# Tuning a helical minibinder against an S100 protein

The target is protein S100 from the leaf-nosed bats (Phyllostomidae), possibly a single domain of it: MLTELESALTNFVTVYHKYSLEKGNAHALYRNDFKKMIEAECPQYMKKKSADAWFRELDINSDKAINFEEFLILVIKMGVLAHKESHK

The starting design is a 63-residue minibinder: QSAEQRRRKRFLESLVKIFENLIPYFEEELRNETDPEEREDIILIISAIRRLVERLKELIAAQ

This is the structural model for those sequences.
């Protein structure tokens, strides 16, 4: 049985795969699919930085794709902002 | 152990590795950040990741 934490982490995997599998590669989120994910999944306060700017920041290994580790950086940054909102 | 339990353990182990690798990424961001408020946010992120890794290791050990 999954704990609530495990279920939340599994949901991050599911969201990543929803967009990475558009090109048939479960381990790579290419620029256009990344932009679709940002537009569909990210709250407005994350969109002050453009999707292209996010892509350049997160593509740490410069292979023109976002892997799951790089995707989690985005998730963590969203979590900090959401947490600050919940405690205002 | 069932096939489901083996998948869960491998999943948890891969998450531990991922989060442990994110710590040095955020430590580098902290070294380069000068805004006190942004620095506090990064410190909280690193602390939260460490606690998450500890919790994941507890779940693995409980298998």

The site is mostly helical. Target residues L5, L9, V13, F68, L72, I73, I76 and V80 form a hydrophobic surface, joined by I60 from a loop. Alongside them lie the polar T3 and T10, the acidic E6, E57 and E69, and the basic K77 and K84.

Each candidate carries one or more mutations of the parent sequence, meaning the best design so far, and is compared with it. All structures and binding effects here are computed predictions, and experiments might show something different.

## 1. E29D

E29D shortens an acidic side chain on binder helix 1. The starting design cannot be placed reliably on the target, so E29 has no assignable partner. The mutation is predicted to be neutral. The placement stays uncertain, leaving no contacts to interpret, and the parent sequence is retained.

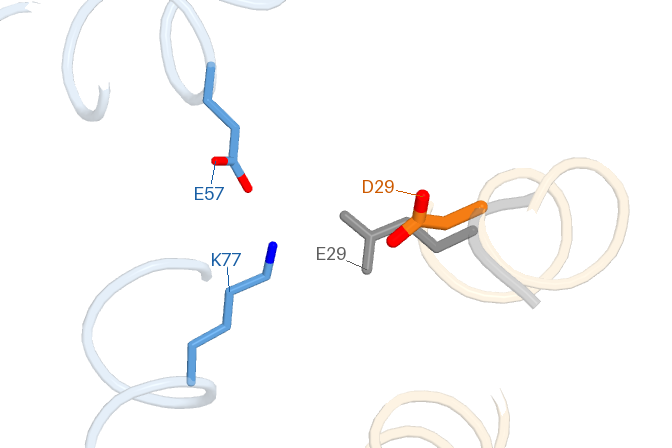
Binder mutation E29D with target E57 and K77, showing the old side chain in gray, the new one in orange and target residues in blue. Throughout, dashed lines are the polar contacts of just the one model drawn; some don't hold up in repeat predictions, and the text doesn't count them.

## 2. F26V, E37K and L56H

F26V removes an aromatic ring from binder helix 1, while on helix 2 E37K reverses a charge and L56H adds polarity. None of the old residues has a dependable contact. This combination is predicted to be deleterious and is dropped. With the binding mode still unresolved, the structure offers no explanation.

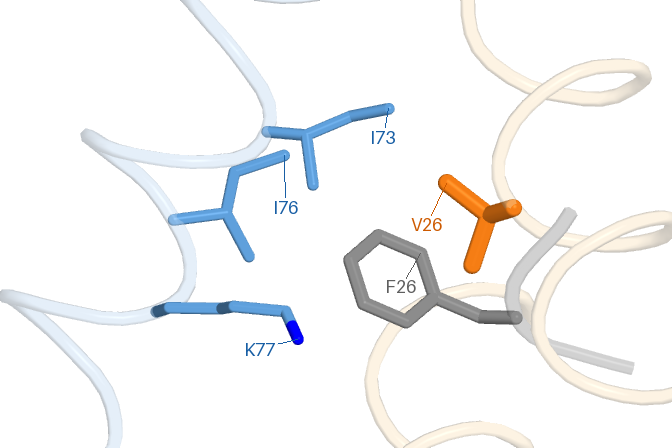
Binder mutation F26V with target I73, I76 and K77.

## 3. L15F

L15F puts a larger, aromatic side chain in the middle of binder helix 1, where the leucine has no defined partner. It is predicted to be strongly beneficial and becomes part of the parent sequence.

The binder now takes up a definite position, with F15 against target L9, V13, F68 and L72. The broad ring probably spans this hydrophobic patch better than leucine can, anchoring the helix where two distant parts of the target chain meet.

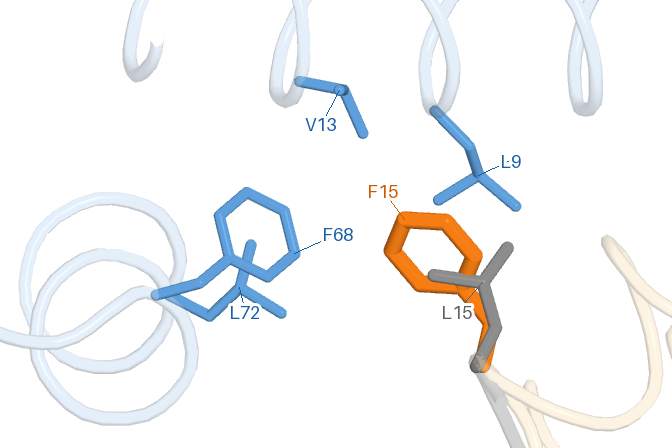
Binder mutation L15F with target L9, V13, F68 and L72.

## 4. R8H

Binder R8, early in helix 1, lies against target E6 and forms a salt bridge with it. R8H is predicted to be deleterious, so arginine stays. Histidine still touches E6 and makes a hydrogen bond, but it is shorter and mostly uncharged at neutral pH. Losing a closely packed ion pair is the likely cost in this parent sequence.

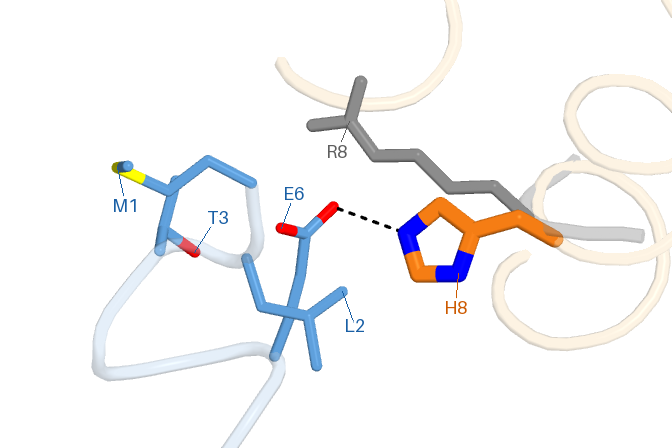
Binder mutation R8H with target M1, L2, T3 and E6.

## 5. I45E

I45E introduces a negative charge on binder helix 2, replacing an isoleucine that rests on target I76 and V80. The effect is predicted to be strongly beneficial, and the mutation is carried forward.

Glutamate keeps both contacts and also lies along target K77, forming a salt bridge. It seems to suit this boundary because its methylenes can cover nonpolar surface while its carboxylate meets the lysine. The wider interface shifts too: binder L22, F26 and L44 gain packing with target L72, K77 and V80, respectively, while binder D41 loses its packing with V80 and binder L52 with L5.

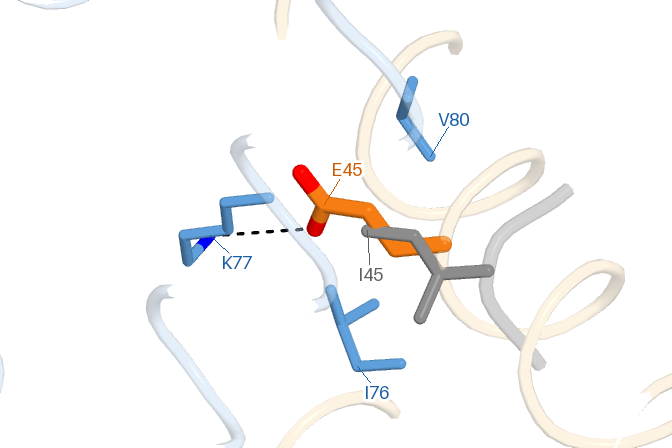
Binder mutation I45E with target I76, K77 and V80.

## 6. F11W, I49T and R51G

F11W enlarges a helix 1 ring that touches target L9 and T10. On helix 2, I49T alters a residue resting on target I76, and R51G removes a side chain with no consistent target partner. Together they are predicted to be beneficial, and all three enter the parent sequence.

W11 lies against target E6 and L9, T49 still meets I76, and G51 has no lasting contact. Some packing disappears, between binder R8 and target E6, F15 and V13, and F26 and K77. The larger indole may help, but no single mutation can be credited.

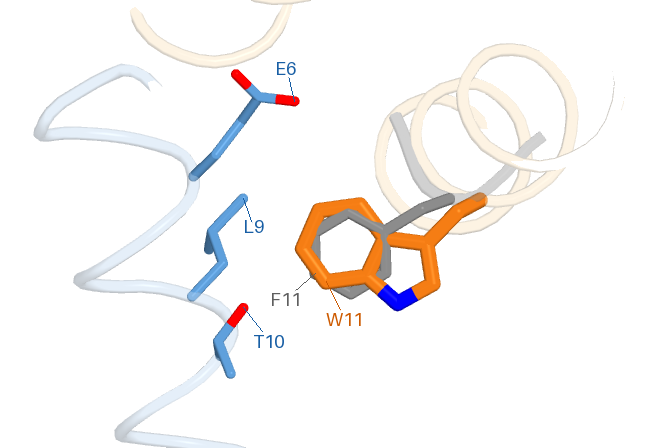
Binder mutation F11W with target E6, L9 and T10.

## 7. L12E

On binder helix 1, L12 sits against target E6. Making it acidic with L12E is predicted to be deleterious, and leucine is kept. The new carboxylate lies close to that of E6, so repulsion is the likely cause. Binder R8 gains contacts with target M1 and L2, and F15 regains target V13, apparently without compensating.

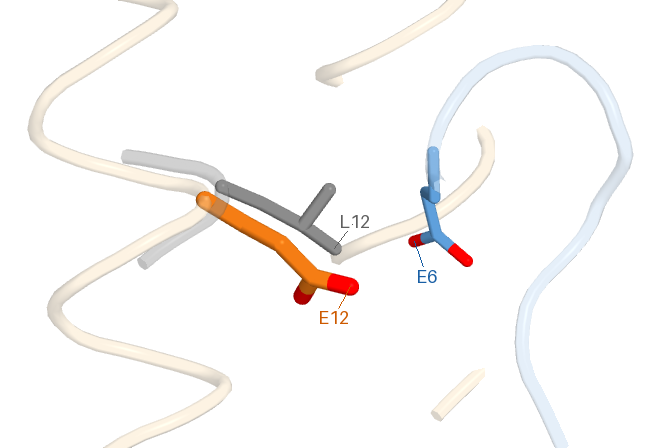
Binder mutation L12E with target E6.

## 8. W11Y, E45A and R55F

W11Y changes the binder ring lying on target E6 and L9. E45A truncates the glutamate that covers target I76 and V80 and pairs with K77, and R55F replaces a helix 2 arginine touching target L5. The candidate is predicted to be strongly deleterious and is discarded.

Y11 trades the tryptophan's packing for a hydrogen bond to target T10. A45 only grazes I76 and V80 and has no salt bridge. F55 still meets L5, although binder L56 no longer does. The loss at position 45 is a plausible contributor, given candidate 5, but it is not isolated here.

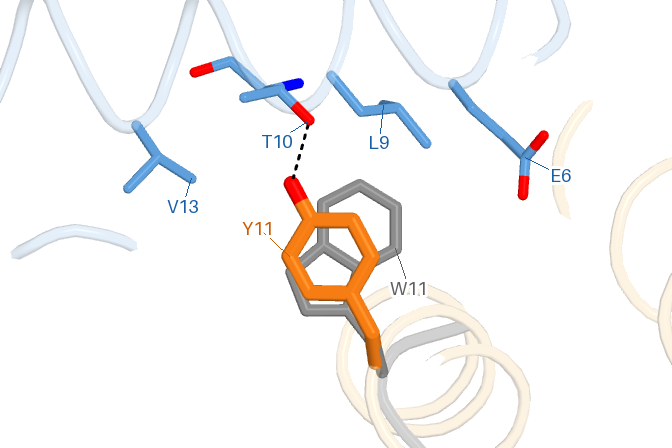
Binder mutation W11Y with target E6, L9, T10 and V13.

## 9. L22I, E29R and E45K

L22I reshapes a helix 1 residue that contacts target L72 and I73. E29R and E45K reverse the binder charges paired with target K77, with E29 also lying near the like-charged target E57. These mutations are predicted to be strongly deleterious, leaving the parent sequence unchanged.

I22 touches target E69, L72, I73 and I76, whereas R29 finds no stable partner. K45 still lies across I76, K77 and V80, but cannot pair with another lysine. Since packing largely survives, the lost charge complementarity around K77 is the likeliest explanation, though the isoleucine may contribute.

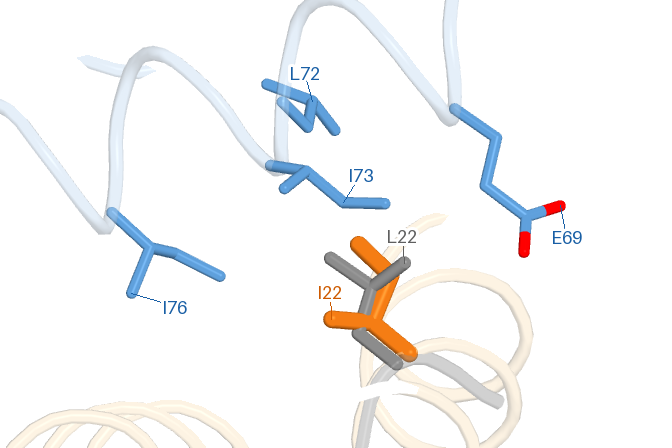
Binder mutation L22I with target E69, L72, I73 and I76.

## 10. L22Q

L22Q places a polar amide where the binder leucine meets target L72 and I73. This is predicted to be deleterious and is not adopted. Glutamine keeps I73 and hydrogen-bonds to the backbone of target E69, but gives up L72. Binder I18 picks up L72, while T49 loses target I76. The hydrogen bond probably does not repay the cost of putting an amide on a hydrophobic surface.

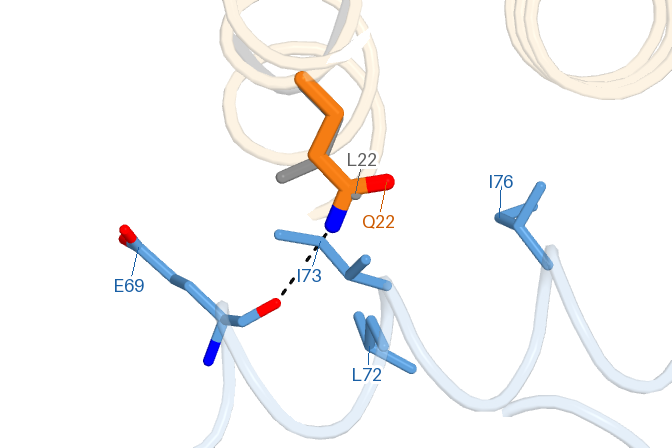
Binder mutation L22Q with target E69, L72, I73 and I76.

## 11. R8H

R8H returns in the current parent sequence, where binder R8 forms a salt bridge with target E6. Here it is predicted to be neutral, and arginine remains. Histidine again hydrogen-bonds to E6. Unlike in candidate 4, the arginine has already lost its packing against E6, so there may be less to give up. The same mutation can fare differently as its surroundings change.

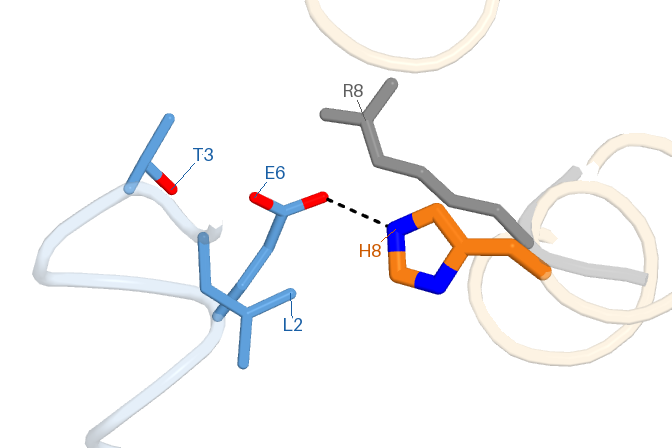
Binder mutation R8H with target L2, T3 and E6.

## 12. Y25R

Binder Y25, late in helix 1, covers target I60 and I73. Exchanging its ring for a flexible, charged chain in Y25R is predicted to be deleterious, so tyrosine stays. Arginine reaches I60 but loses I73, which suggests that the flat ring is better at bridging the target's loop and helix.

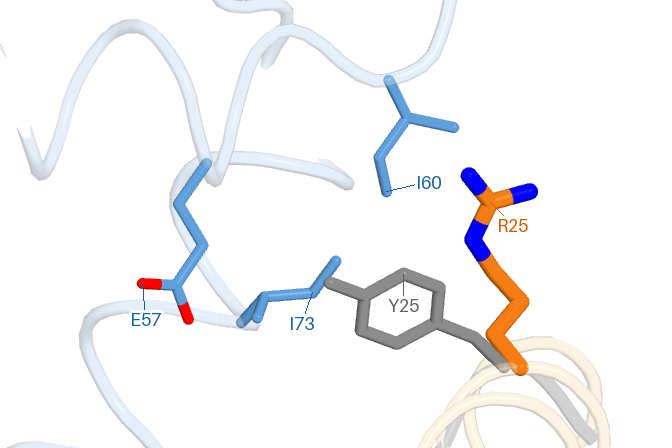
Binder mutation Y25R with target E57, I60 and I73.

## 13. F19Y

F19Y adds a hydroxyl to a helix 1 ring nestled among target L9, L72 and I76. The addition is predicted to be deleterious and is left out. Tyrosine keeps L72 and I76 but loses L9. The hydroxyl is probably hard to accommodate among these nonpolar side chains and displaces the ring.

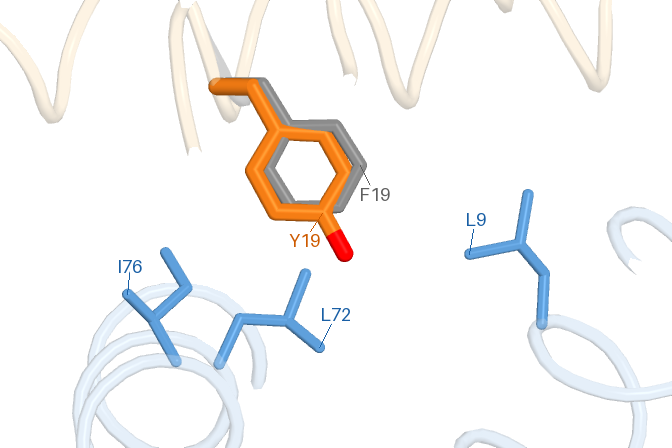
Binder mutation F19Y with target L9, L72 and I76.

## 14. F15L, E45K and L52I

F15L restores leucine where the binder meets target L9, F68 and L72. E45K reverses the charge beside target I76, K77 and V80, and L52I changes a helix 2 residue that just brushes target L5. The set is predicted to be strongly deleterious and is rejected.

The binder no longer has a reliable placement. That fits the removal of both F15 and E45, each favored on its own earlier, although the three effects cannot be separated.

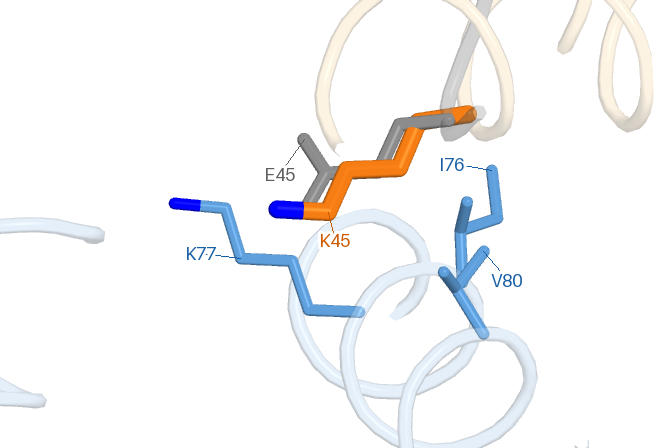
Binder mutation E45K with target I76, K77 and V80.

## 15. F15K, L22M and E45W

F15K puts a charge at the binder position facing target L9, F68 and L72. L22M alters the contact with target L72 and I73, and E45W replaces a partner of target K77 with a bulky ring. This candidate is predicted to be deleterious and goes no further.

K15 makes only glancing contact with F68, while M22 preserves the leucine's partners. W45 covers target I76, K77 and V80 without a salt bridge. Elsewhere, binder L56 gains target L9, but W11 loses E6 and T49 loses I76. Losing the F15 ring and the E45 charge probably outweighs the packing that remains.

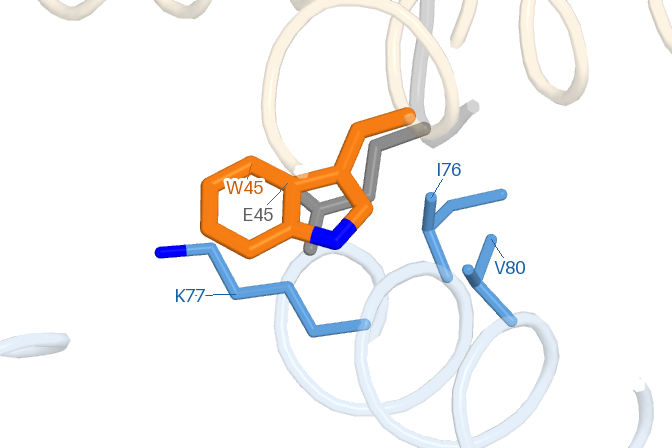
Binder mutation E45W with target I76, K77 and V80.

## 16. L59K

Near the end of binder helix 2, L59 leans on target E6. L59K, which brings in a positive charge, is predicted to be deleterious, and leucine is retained. The lysine forms no salt bridge with E6, instead touching target T3 and L5 and hydrogen-bonding to T3. Leucine's fit against E6 seems more useful, and a nearby opposite charge does not guarantee an ion pair.

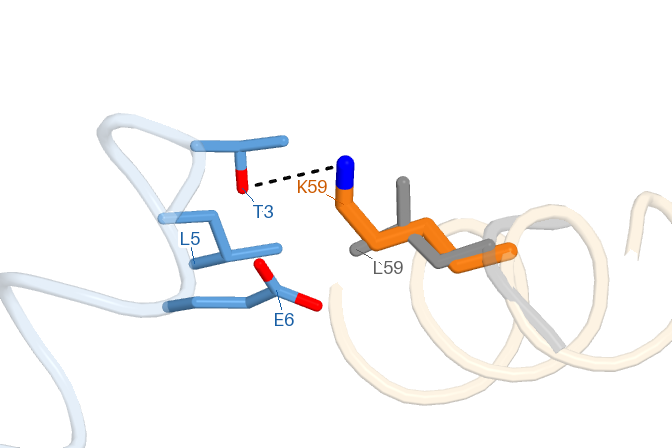
Binder mutation L59K with target T3, L5 and E6.

## 17. D41I

Binder D41, early in helix 2, forms a salt bridge with target K84. The hydrophobic replacement D41I is predicted to be neutral, so the parent sequence stands. Isoleucine rests against K84, and this nonpolar contact may roughly offset the loss of an ion pair at the edge of the site.

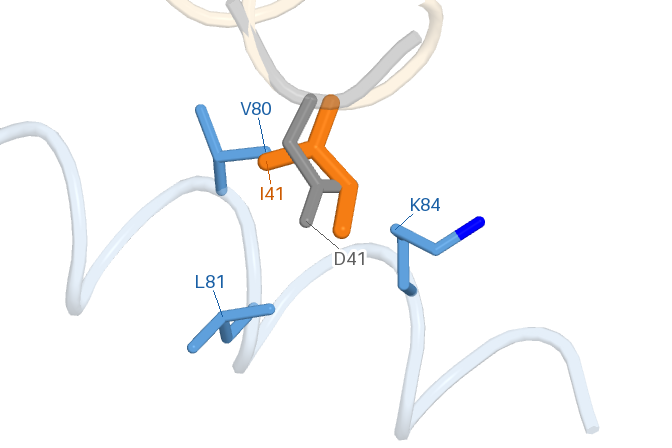
Binder mutation D41I with target V80, L81 and K84.

## The resulting design

The best design overall is candidate 6: QSAEQRRRKRWLESFVKIFENLIPYFEEELRNETDPEEREDIILEISATRGLVERLKELIAAQ

It carries F11W, L15F, I45E, I49T and R51G. It is predicted to bind far better than the starting design, and its interface is modelled with confidence.

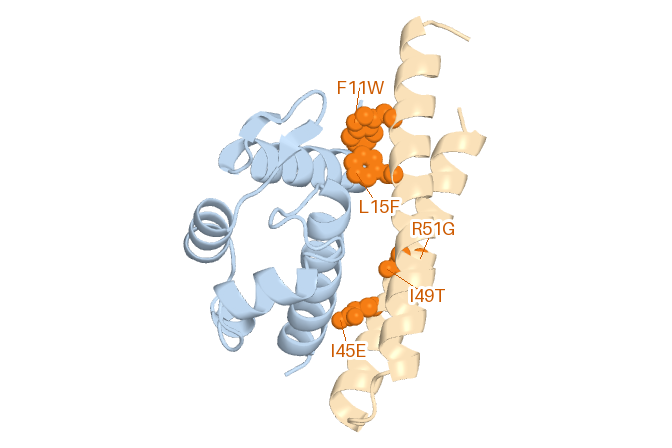
The whole final complex, with the target in pale blue, the binder in pale orange and side chains that differ from the start as orange spheres.

## What this target wants from a binder

The predictions favor a hydrophobic, largely aromatic face on binder helix 1. Phenylalanines at 15 and 19 cover the target patch formed by L9, F68, L72 and I76, while binder L22 and Y25 extend the coverage to target I73 and I60. Binder W11 is compatible with this face, but its benefit cannot be separated from those of T49 and G51.

On helix 2, they favor glutamate at 45, which combines packing on target I76 and V80 with a salt bridge to K77. Binder E29 also pairs with K77, although its own contribution is uncertain. Leucines at binder 12 and 59, both against target E6, are preferred to the charged replacements tried. Position 41 accepts aspartate or isoleucine, and the preference for arginine at 8 depends on context.

The predictions argue against adding polarity or charge at binder positions 15, 19, 22 and 25, placing an acid at 12 beside target E6, or facing target K77 with basic residues. Across these candidates, they favor keeping well-fitted nonpolar contacts over exchanging them for a hydrogen bond.